# Side-chain requirements of a minibinder against a Bacillales PIN domain

The target is a PIN domain-containing protein from Bacillales, and the sequence used here may represent a single domain of it. Its binding site is largely helical, combining aliphatic and aromatic side chains with charged ones.

Target sequence: MDNHLNVQDAIFLDETALAALMNPEDPHYAKARSLFLDLHDLERNYITTNSIIFDLHEWLRNEYSYQQAEYFLNAIDKAVSKSKLALVSSGPELEGESRRLLMDRPELRFSLGEAFTAVTMSYYQVKRIFTFNRNFMMLANLDKDIRIIPSN

The starting design is a 64-residue minibinder with two helices: KLTKAERARRRAELERLRDEAYDAWQRAKRRLREEGGSEDDVQDALNVLFYFIFKVMNFVFSGE

Backbone model:
């Protein structure tokens, strides 16, 4: 089934990047806002997962308000409708590959969620990830062509 | 639909307003902690800041 994704040259947005963009108390807020606008100027498209969106909606509702979580969901829906953001849903294949990655490469010390991100990026051949999670530096051990944004 | 130049001006204006709202929120928090400010003032500034955070996100994600 065609998932309506055009993910060539896309940038994966993980939960730390999205949280930094939305949470003005996040230590990465200032850097995230600048980077996100730079990426927009390059006319990049984005990819993330449904589970990341679900977690962020719950977090905003709990930490700020139901209305702020609703605004977030509306922004995501608009990005999807304009084909600027692709949402990947979990399914048996990617979930199975994620668990296999944890079993085969325990030295990377990924969480299941981090493994799912890595497998999703591999499946869609996404080489760029916008993240403040330092564990993703280990992605270079899986694919030397991966680029972490910011590169620090 | 906006032209590239119009999009750039709109982006810059939204970014400026968001940055001003962020600074106002920081000032309100400092007043609450150090000068007897009010929690209502901090919340009001935060609401304005969130309004512009999501306006910038909508602008970026809409492709306008």
């Amino acid at each position: 089934m065609d998932n309506h994704l055009n993910v060539q040259d896309a940038i994966f947005l993980d939960e730390t990047a999205l949280a930094a963009l939305m949470n003005p108390e996040d230590p990465h807020y200032a850097k995230a806002r600048s980077l996100f606008l730079d990426l927009h100027d390059l006319e990049r498209n984005y990819i993330t997962t449904n589970s990341i969106i679900f977690d962020l909606h719950e977090w905003l509702r709990n930490e700020y308000s139901y209305q702020q979580a609703e605004y977030f969901l509306n922004a995501i829906d608009k990005a999807v409708s304009k084909s600027k953001l692709a949402l990947v849903s979990s399914g048996p294949e990617l979930e199975g590959e994620s668990r296999r990655l944890l079993m085969d490469r325990p030295e990377l010390r990924f969480s299941l969620g981090e493994a799912f991100t890595a497998v999703t990026m591999s499946y869609y051949q996404v080489k760029r990830i916008f993240t403040f999670n330092r564990n993703f530096m280990m992605l270079a051990n899986l694919d030397k062509d991966i680029r972490i944004i910011p590169s620090n | 639909k906006l032209t590239k130049a119009e999009r750039a001006r709109r982006r810059a204006e939204l970014e400026r307003l968001r940055d001003e709202a962020y600074d106002a929120w920081q000032r309100a928090k400092r007043r609450l902690r150090e000068e007897g400010g009010s929690e209502d003032d901090v919340q009001d500034a935060l609401n304005v800041l969130f309004y512009f955070i999501f306006k910038v996100m909508n602008f970026v994600f809409s492709g306008e």

All effects on binding are estimated from computed structures, and neither has been tested experimentally. Each design is made from, and compared with, the best one so far, termed the current lead. Target residues are identified as such; all others belong to the binder.

## 1. Y22→R

In helix 1, Y22 rests against target P24 and Y29. With arginine, predicted affinity is essentially unchanged, and the substitution is not kept. R22 hydrogen-bonds to the backbone of target P24, which may offset the lost aromatic packing.

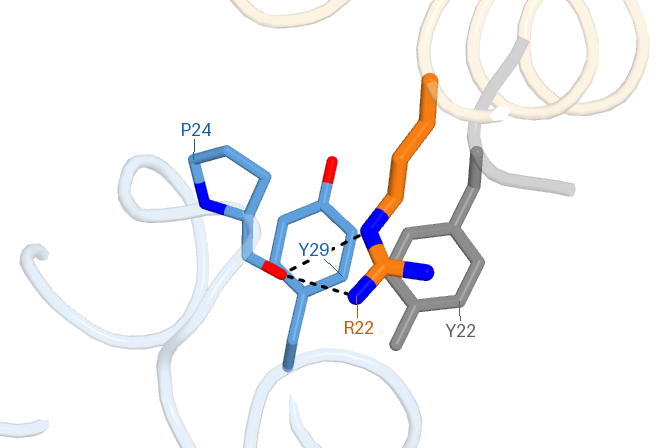
Y22→R is shown near target P24 and Y29, with the old side chain gray, the new one orange and target residues blue. Dashes in these pictures mark polar contacts in a single prediction; some don't hold up in repeat predictions, and the text doesn't count them.

## 2. F59→H

F59, in helix 2, lies against target H40. Histidine is computed to be neutral and is not adopted. H59 only grazes target H40, suggesting that this ring contact contributes little.

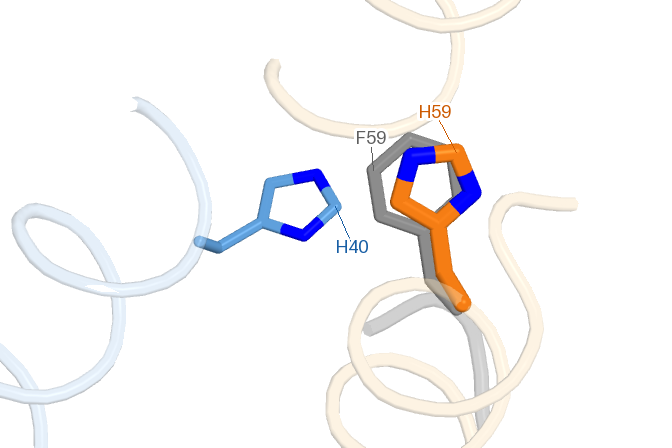
F59→H is shown beside target H40.

## 3. L49→M and M57→L

On helix 2, L49 contacts target P24 and M57 contacts target M22. The exchange leaves predicted affinity about level, so the current lead stands. M49 still meets target P24, while L57 shifts to target F36; similar hydrophobic side chains appear acceptable here.

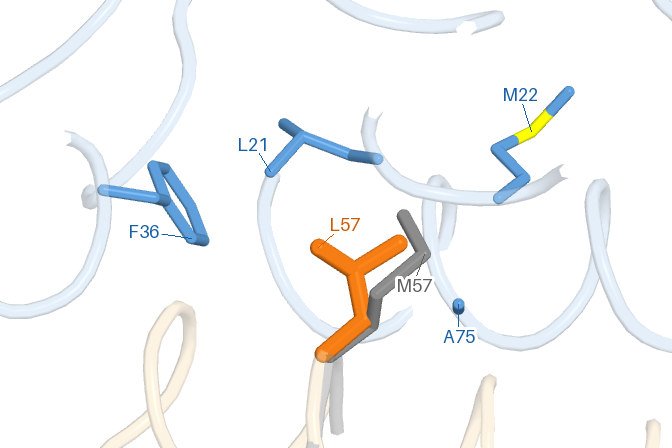
M57→L is shown among target L21, M22, F36 and A75.

## 4. L46→F and L49→K

L46 and L49 touch target Y64 and P24, respectively. Predicted affinity decreases, and the pair is discarded. The binder cannot be placed reliably, so contacts offer no explanation. Added bulk or a charge at a nonpolar contact could be responsible.

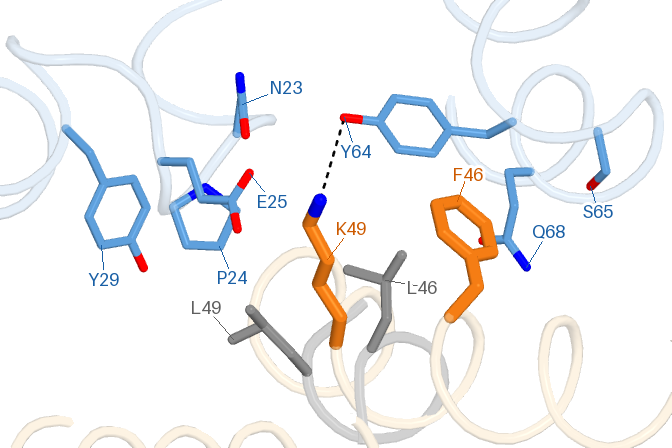
L46→F and L49→K are shown near target P24, E25, Y64 and Q68.

## 5. R18→Q and W25→R

In helix 1, R18 lies against the like-charged target R33, and W25 covers target P24 and E25. The combination is computed to be unfavorable and is dropped. Its binding orientation is uncertain, and the effects of the two substitutions cannot be separated.

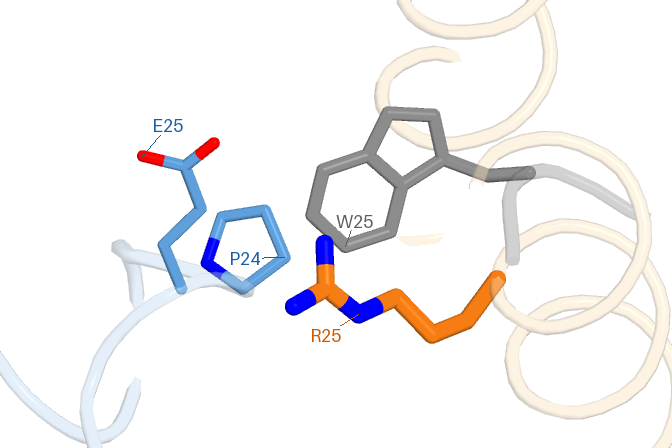
W25→R is shown near target P24 and E25, with the variant superimposed on the earlier design's pose.

## 6. I53→S and N58→H

In helix 2, I53 meets target P24 and Y29, whereas N58 scarcely reaches target A75 and K78. Predicted affinity holds steady, and neither substitution is kept. S53 hydrogen-bonds to target Y29 and H58 leans on target K78, possibly compensating for lost hydrophobic contact.

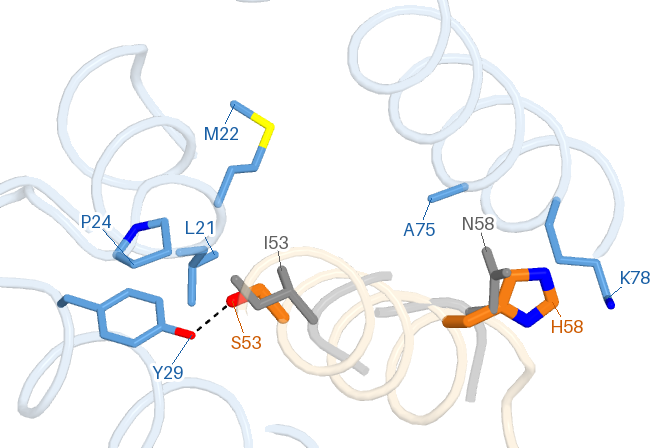
I53→S and N58→H are shown with target P24, Y29, A75 and K78.

## 7. W25→N and V60→M

W25 covers target loop residues P24 and E25, while V60, late in helix 2, touches target F36 and H40. The pair is computed to be neutral, leaving the current lead in place. N25 has no persistent contact, but M60 adds target L37 and a backbone hydrogen bond to target H40. A gain at one position may mask a loss at the other.

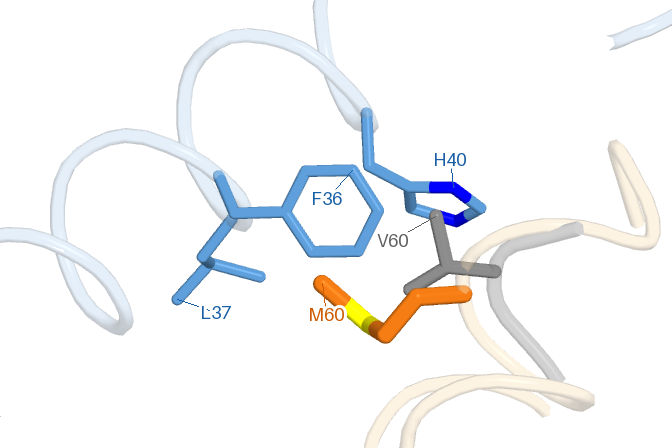
V60→M is shown against target F36, L37 and H40.

## 8. D19→W and F50→M

D19 in helix 1 forms a salt bridge with target R33, and F50 in helix 2 contacts target Y64 and Q68. Predicted affinity increases, making this design the current lead. W19 finds no stable partner, M50 keeps both neighbors, and E15 now pairs with target R33. Flexible methionine may fit better than a rigid ring, although this design alone cannot assign credit.

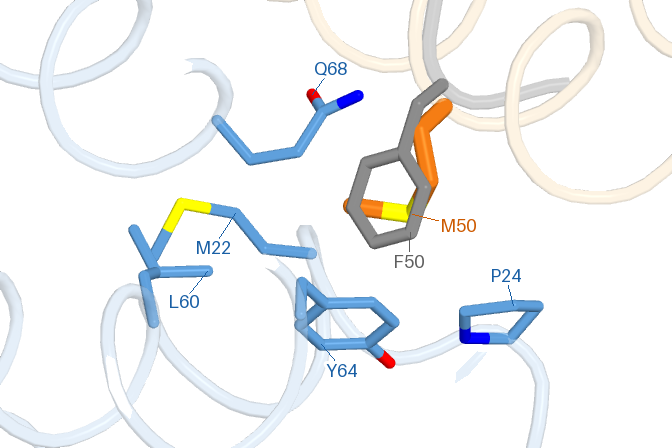
F50→M is shown near target M22, P24, Y64 and Q68.

## 9. I53→Y and F54→I

I53 touches target P24 and Y29, and its neighbor F54 sits among target M22, L60, Q68, Y71 and F72. Predicted affinity decreases sharply, and both substitutions are rejected. Y53 additionally reaches target L21 and M22, but I54 retains only target M22 and Y71. Crowding at 53, poorer filling at 54, or both could explain the loss.

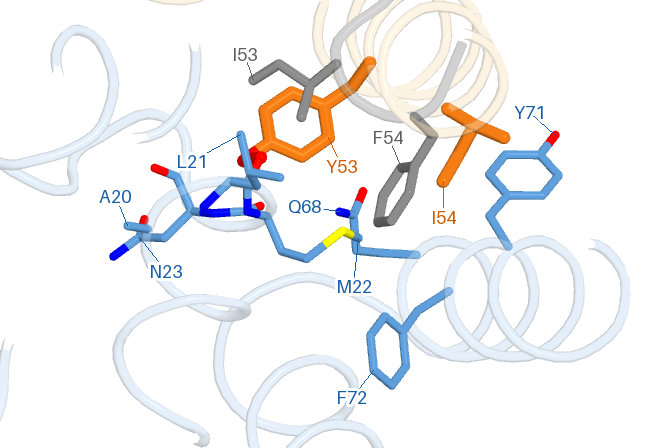
I53→Y and F54→I are shown among target L21, M22, Q68, Y71 and F72.

## 10. E64→K

The C-terminal E64 makes only glancing contact with target H40. Reversing its charge is computed to be unfavorable, so glutamate stays. K64 lies near target K82, where repulsion between positive charges is a likely cost.

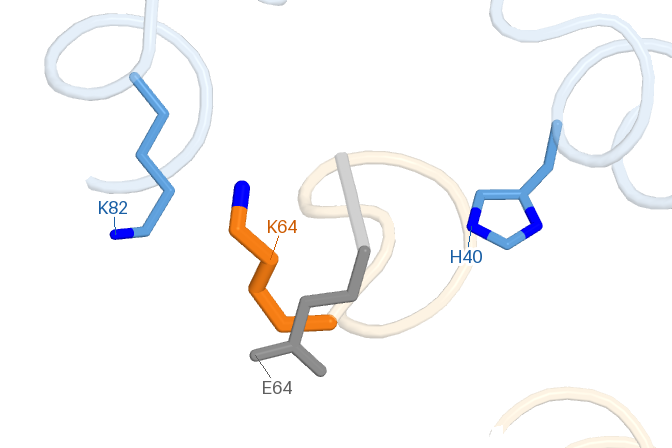
E64→K is shown with target H40 and K82.

## 11. K1→E and L49→I

The N-terminal K1 forms a salt bridge with target E43, and L49 rests on target P24. A large decrease in predicted affinity rules this design out. No dependable binding geometry emerges to explain it. Repulsion from target E43 and a β-branched residue in the helix are both plausible causes.

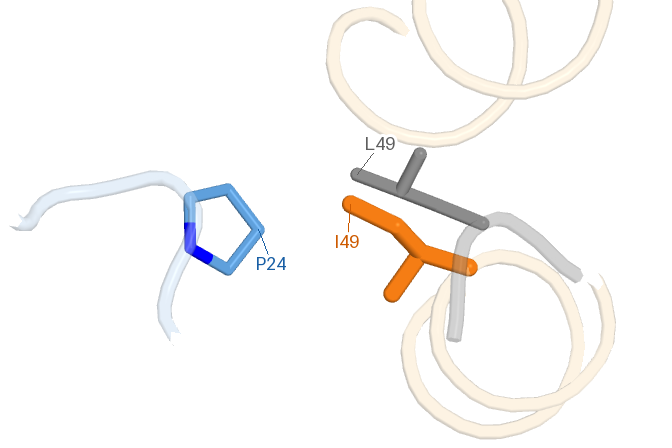
L49→I is shown beside target P24.

## 12. G63→D

G63, in the C-terminal tail, just brushes target K84. Aspartate is computed to be favorable and enters the current lead. D63 hydrogen-bonds to target H40, probably anchoring the tail while restricting the flexibility that glycine allows.

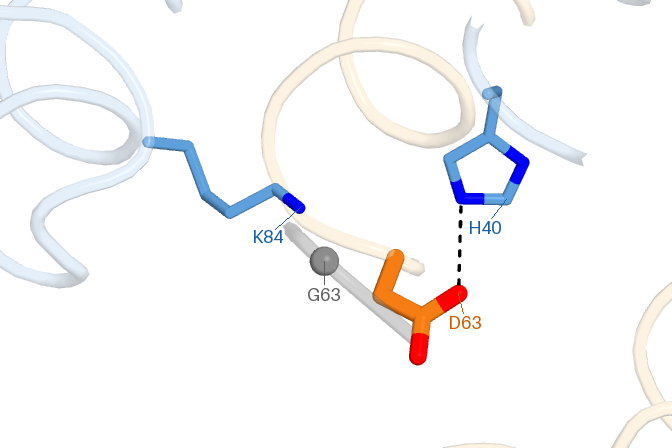
G63→D is shown with target H40 and K84.

## 13. S62→T

At the end of helix 2, S62 contacts target K78 and K82. It hydrogen-bonds to the backbone of target A79 and, through its own backbone, to target K82. Predicted affinity decreases with threonine, so serine remains. T62 preserves the packing but loses these hydrogen bonds, perhaps because its methyl group alters the local geometry.

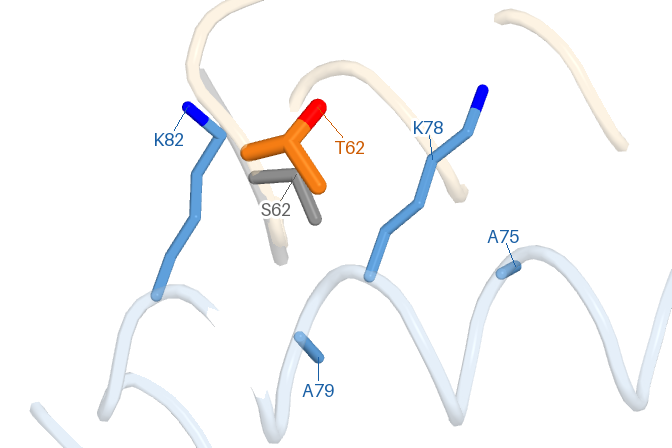
S62→T is shown near target A75, K78, A79 and K82.

## 14. R18→Q

R18 now hydrogen-bonds to target Y29 while still lying against target R33. With glutamine, predicted affinity increases, and the design becomes the current lead. Q18 hydrogen-bonds to both target residues, apparently replacing repulsion with a complementary polar contact. This casts suspicion on W25→R in design 5, although the backgrounds differ.

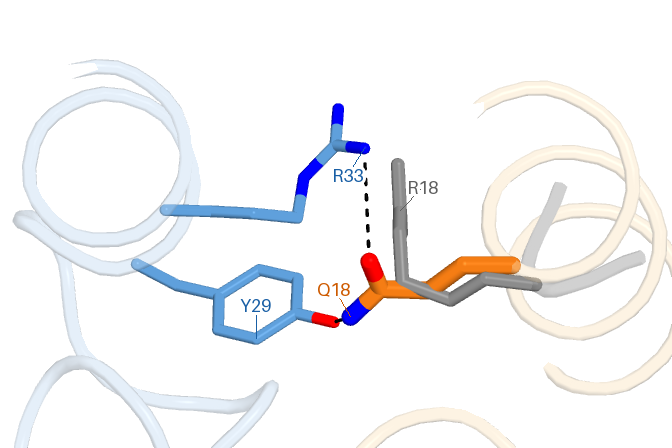
R18→Q is shown beside target Y29 and R33.

## 15. W19→D

W19 has no lasting contact with the target. Restoring the original aspartate is computed to be favorable, and the reversion is carried forward. D19 recovers its salt bridge with target R33, the likely source of the gain. By inference, design 8 owes its advantage to F50→M.

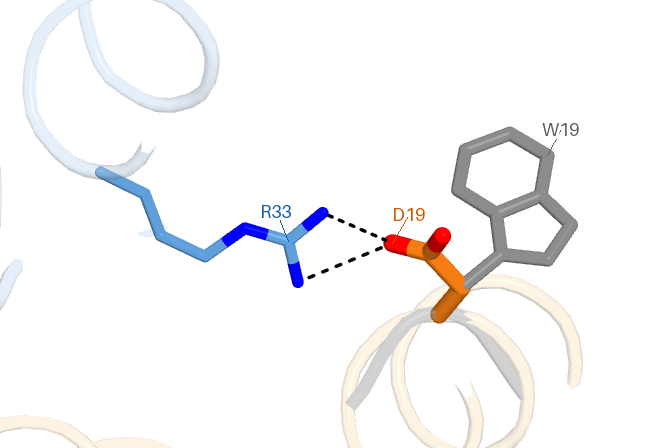
W19→D is shown with target R33.

## 16. S62→T

In the current lead, S62 retains its contacts with target K78 and K82 but no longer bonds to target A79. This time predicted affinity hardly moves, and threonine is not adopted. T62 keeps the backbone hydrogen bond to target K82, so it seems to sacrifice less than in design 13.

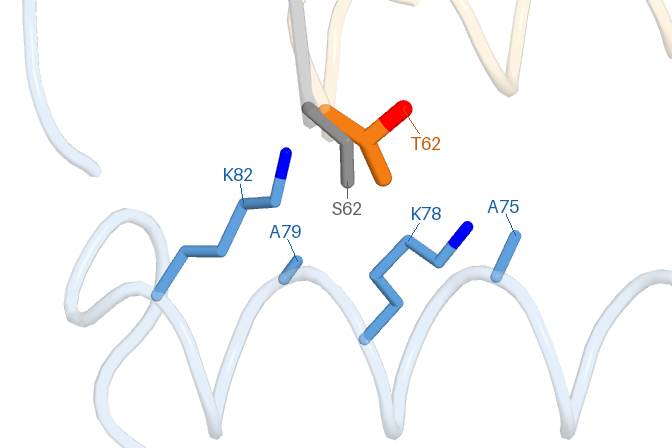
S62→T is shown among target A75, K78, A79 and K82.

## 17. F54→R

F54 nestles against target M22, Q68, Y71 and F72. Arginine is computed to be roughly equivalent, and phenylalanine stays. R54 loses target M22 and F72 but lies along target Y71 and hydrogen-bonds to target Q68. Its long chain and polar tip may together stand in for the ring.

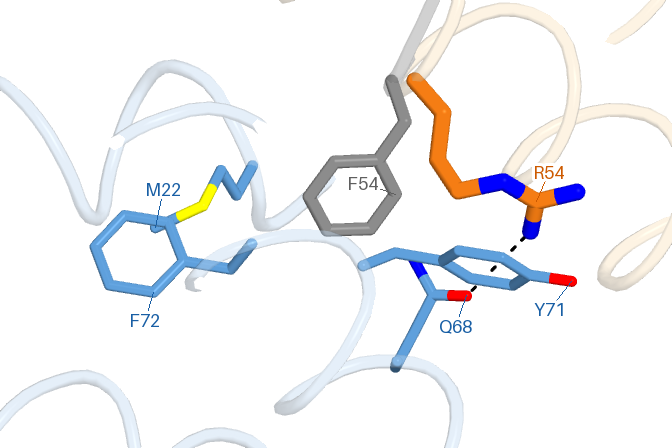
F54→R is shown with target M22, Q68, Y71 and F72.

## 18. I53→L

I53 fits against target M22, P24 and Y29. Predicted affinity decreases with its isomer leucine, which is discarded. L53 touches the same residues, so the contacts do not explain the result; a subtler difference in shape may matter.

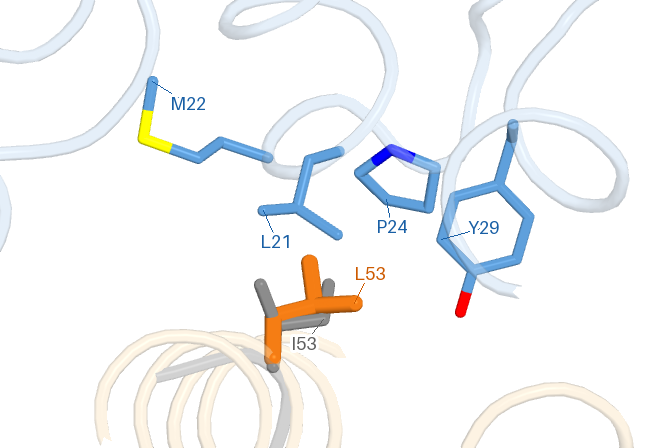
I53→L is shown near target L21, M22, P24 and Y29.

## 19. E64→Q

E64 now forms salt bridges with target K78 and K82. Removing its charge leaves predicted affinity about the same, and the current lead is retained. Q64 still rests on target K78, without either bridge. Together with design 10, this suggests that avoiding positive charge here matters more than supplying negative charge.

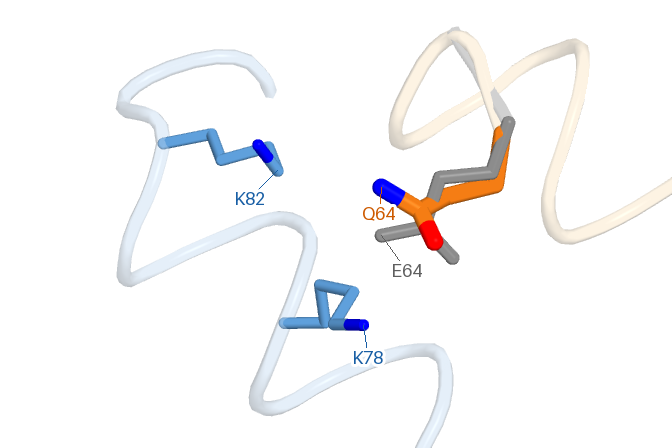
E64→Q is shown beside target K78 and K82.

## The resulting design and the target's preferences

The best design carries R18→Q, F50→M and G63→D. Its predicted affinity is far above that of the starting design, and its interface is modeled with confidence.

Final sequence: KLTKAERARRRAELERLQDEAYDAWQRAKRRLREEGGSEDDVQDALNVLMYFIFKVMNFVFSDE

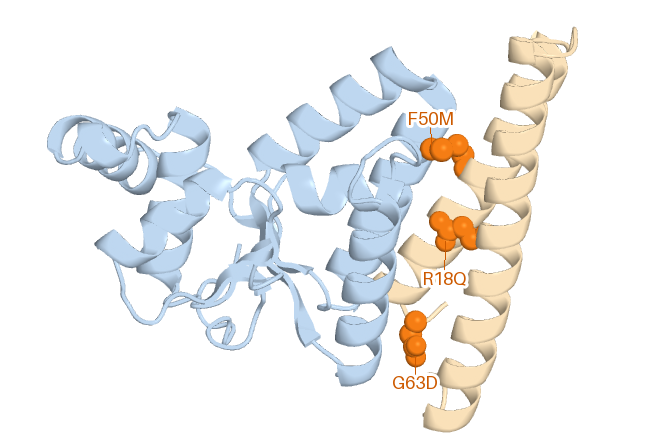
The whole complex is shown with the target pale blue, the binder pale orange and the side chains from R18→Q, F50→M and G63→D as orange spheres.

The predictions favor a largely hydrophobic face on helix 2. Methionine appears preferable to phenylalanine at 50, against target Y64 and Q68. Isoleucine is preferred to leucine at 53, against target M22, P24 and Y29, while position 54 accepts phenylalanine or arginine beside target Y71. M57, V60 and F61 extend this face, with F61 reaching target L13, L18, F36, Y46 and A79, although no substitution tests its importance.

Around this face, the predictions favor polar complementarity. Target R33 is best matched by neutral glutamine at 18 and aspartate at 19, and target H40 by a hydrogen-bonding aspartate at 63. R7 and R11, neither of them varied, pair with the acidic patch of target D38, D41 and E43. At 62, serine is the safer choice over threonine.

The clearest feature to avoid is positive charge at 18 or 64, facing target R33 or K82. The predictions also disfavor L46→F with L49→K and, more strongly, I53→Y with F54→I and K1→E with L49→I, without showing which member of each pair is responsible.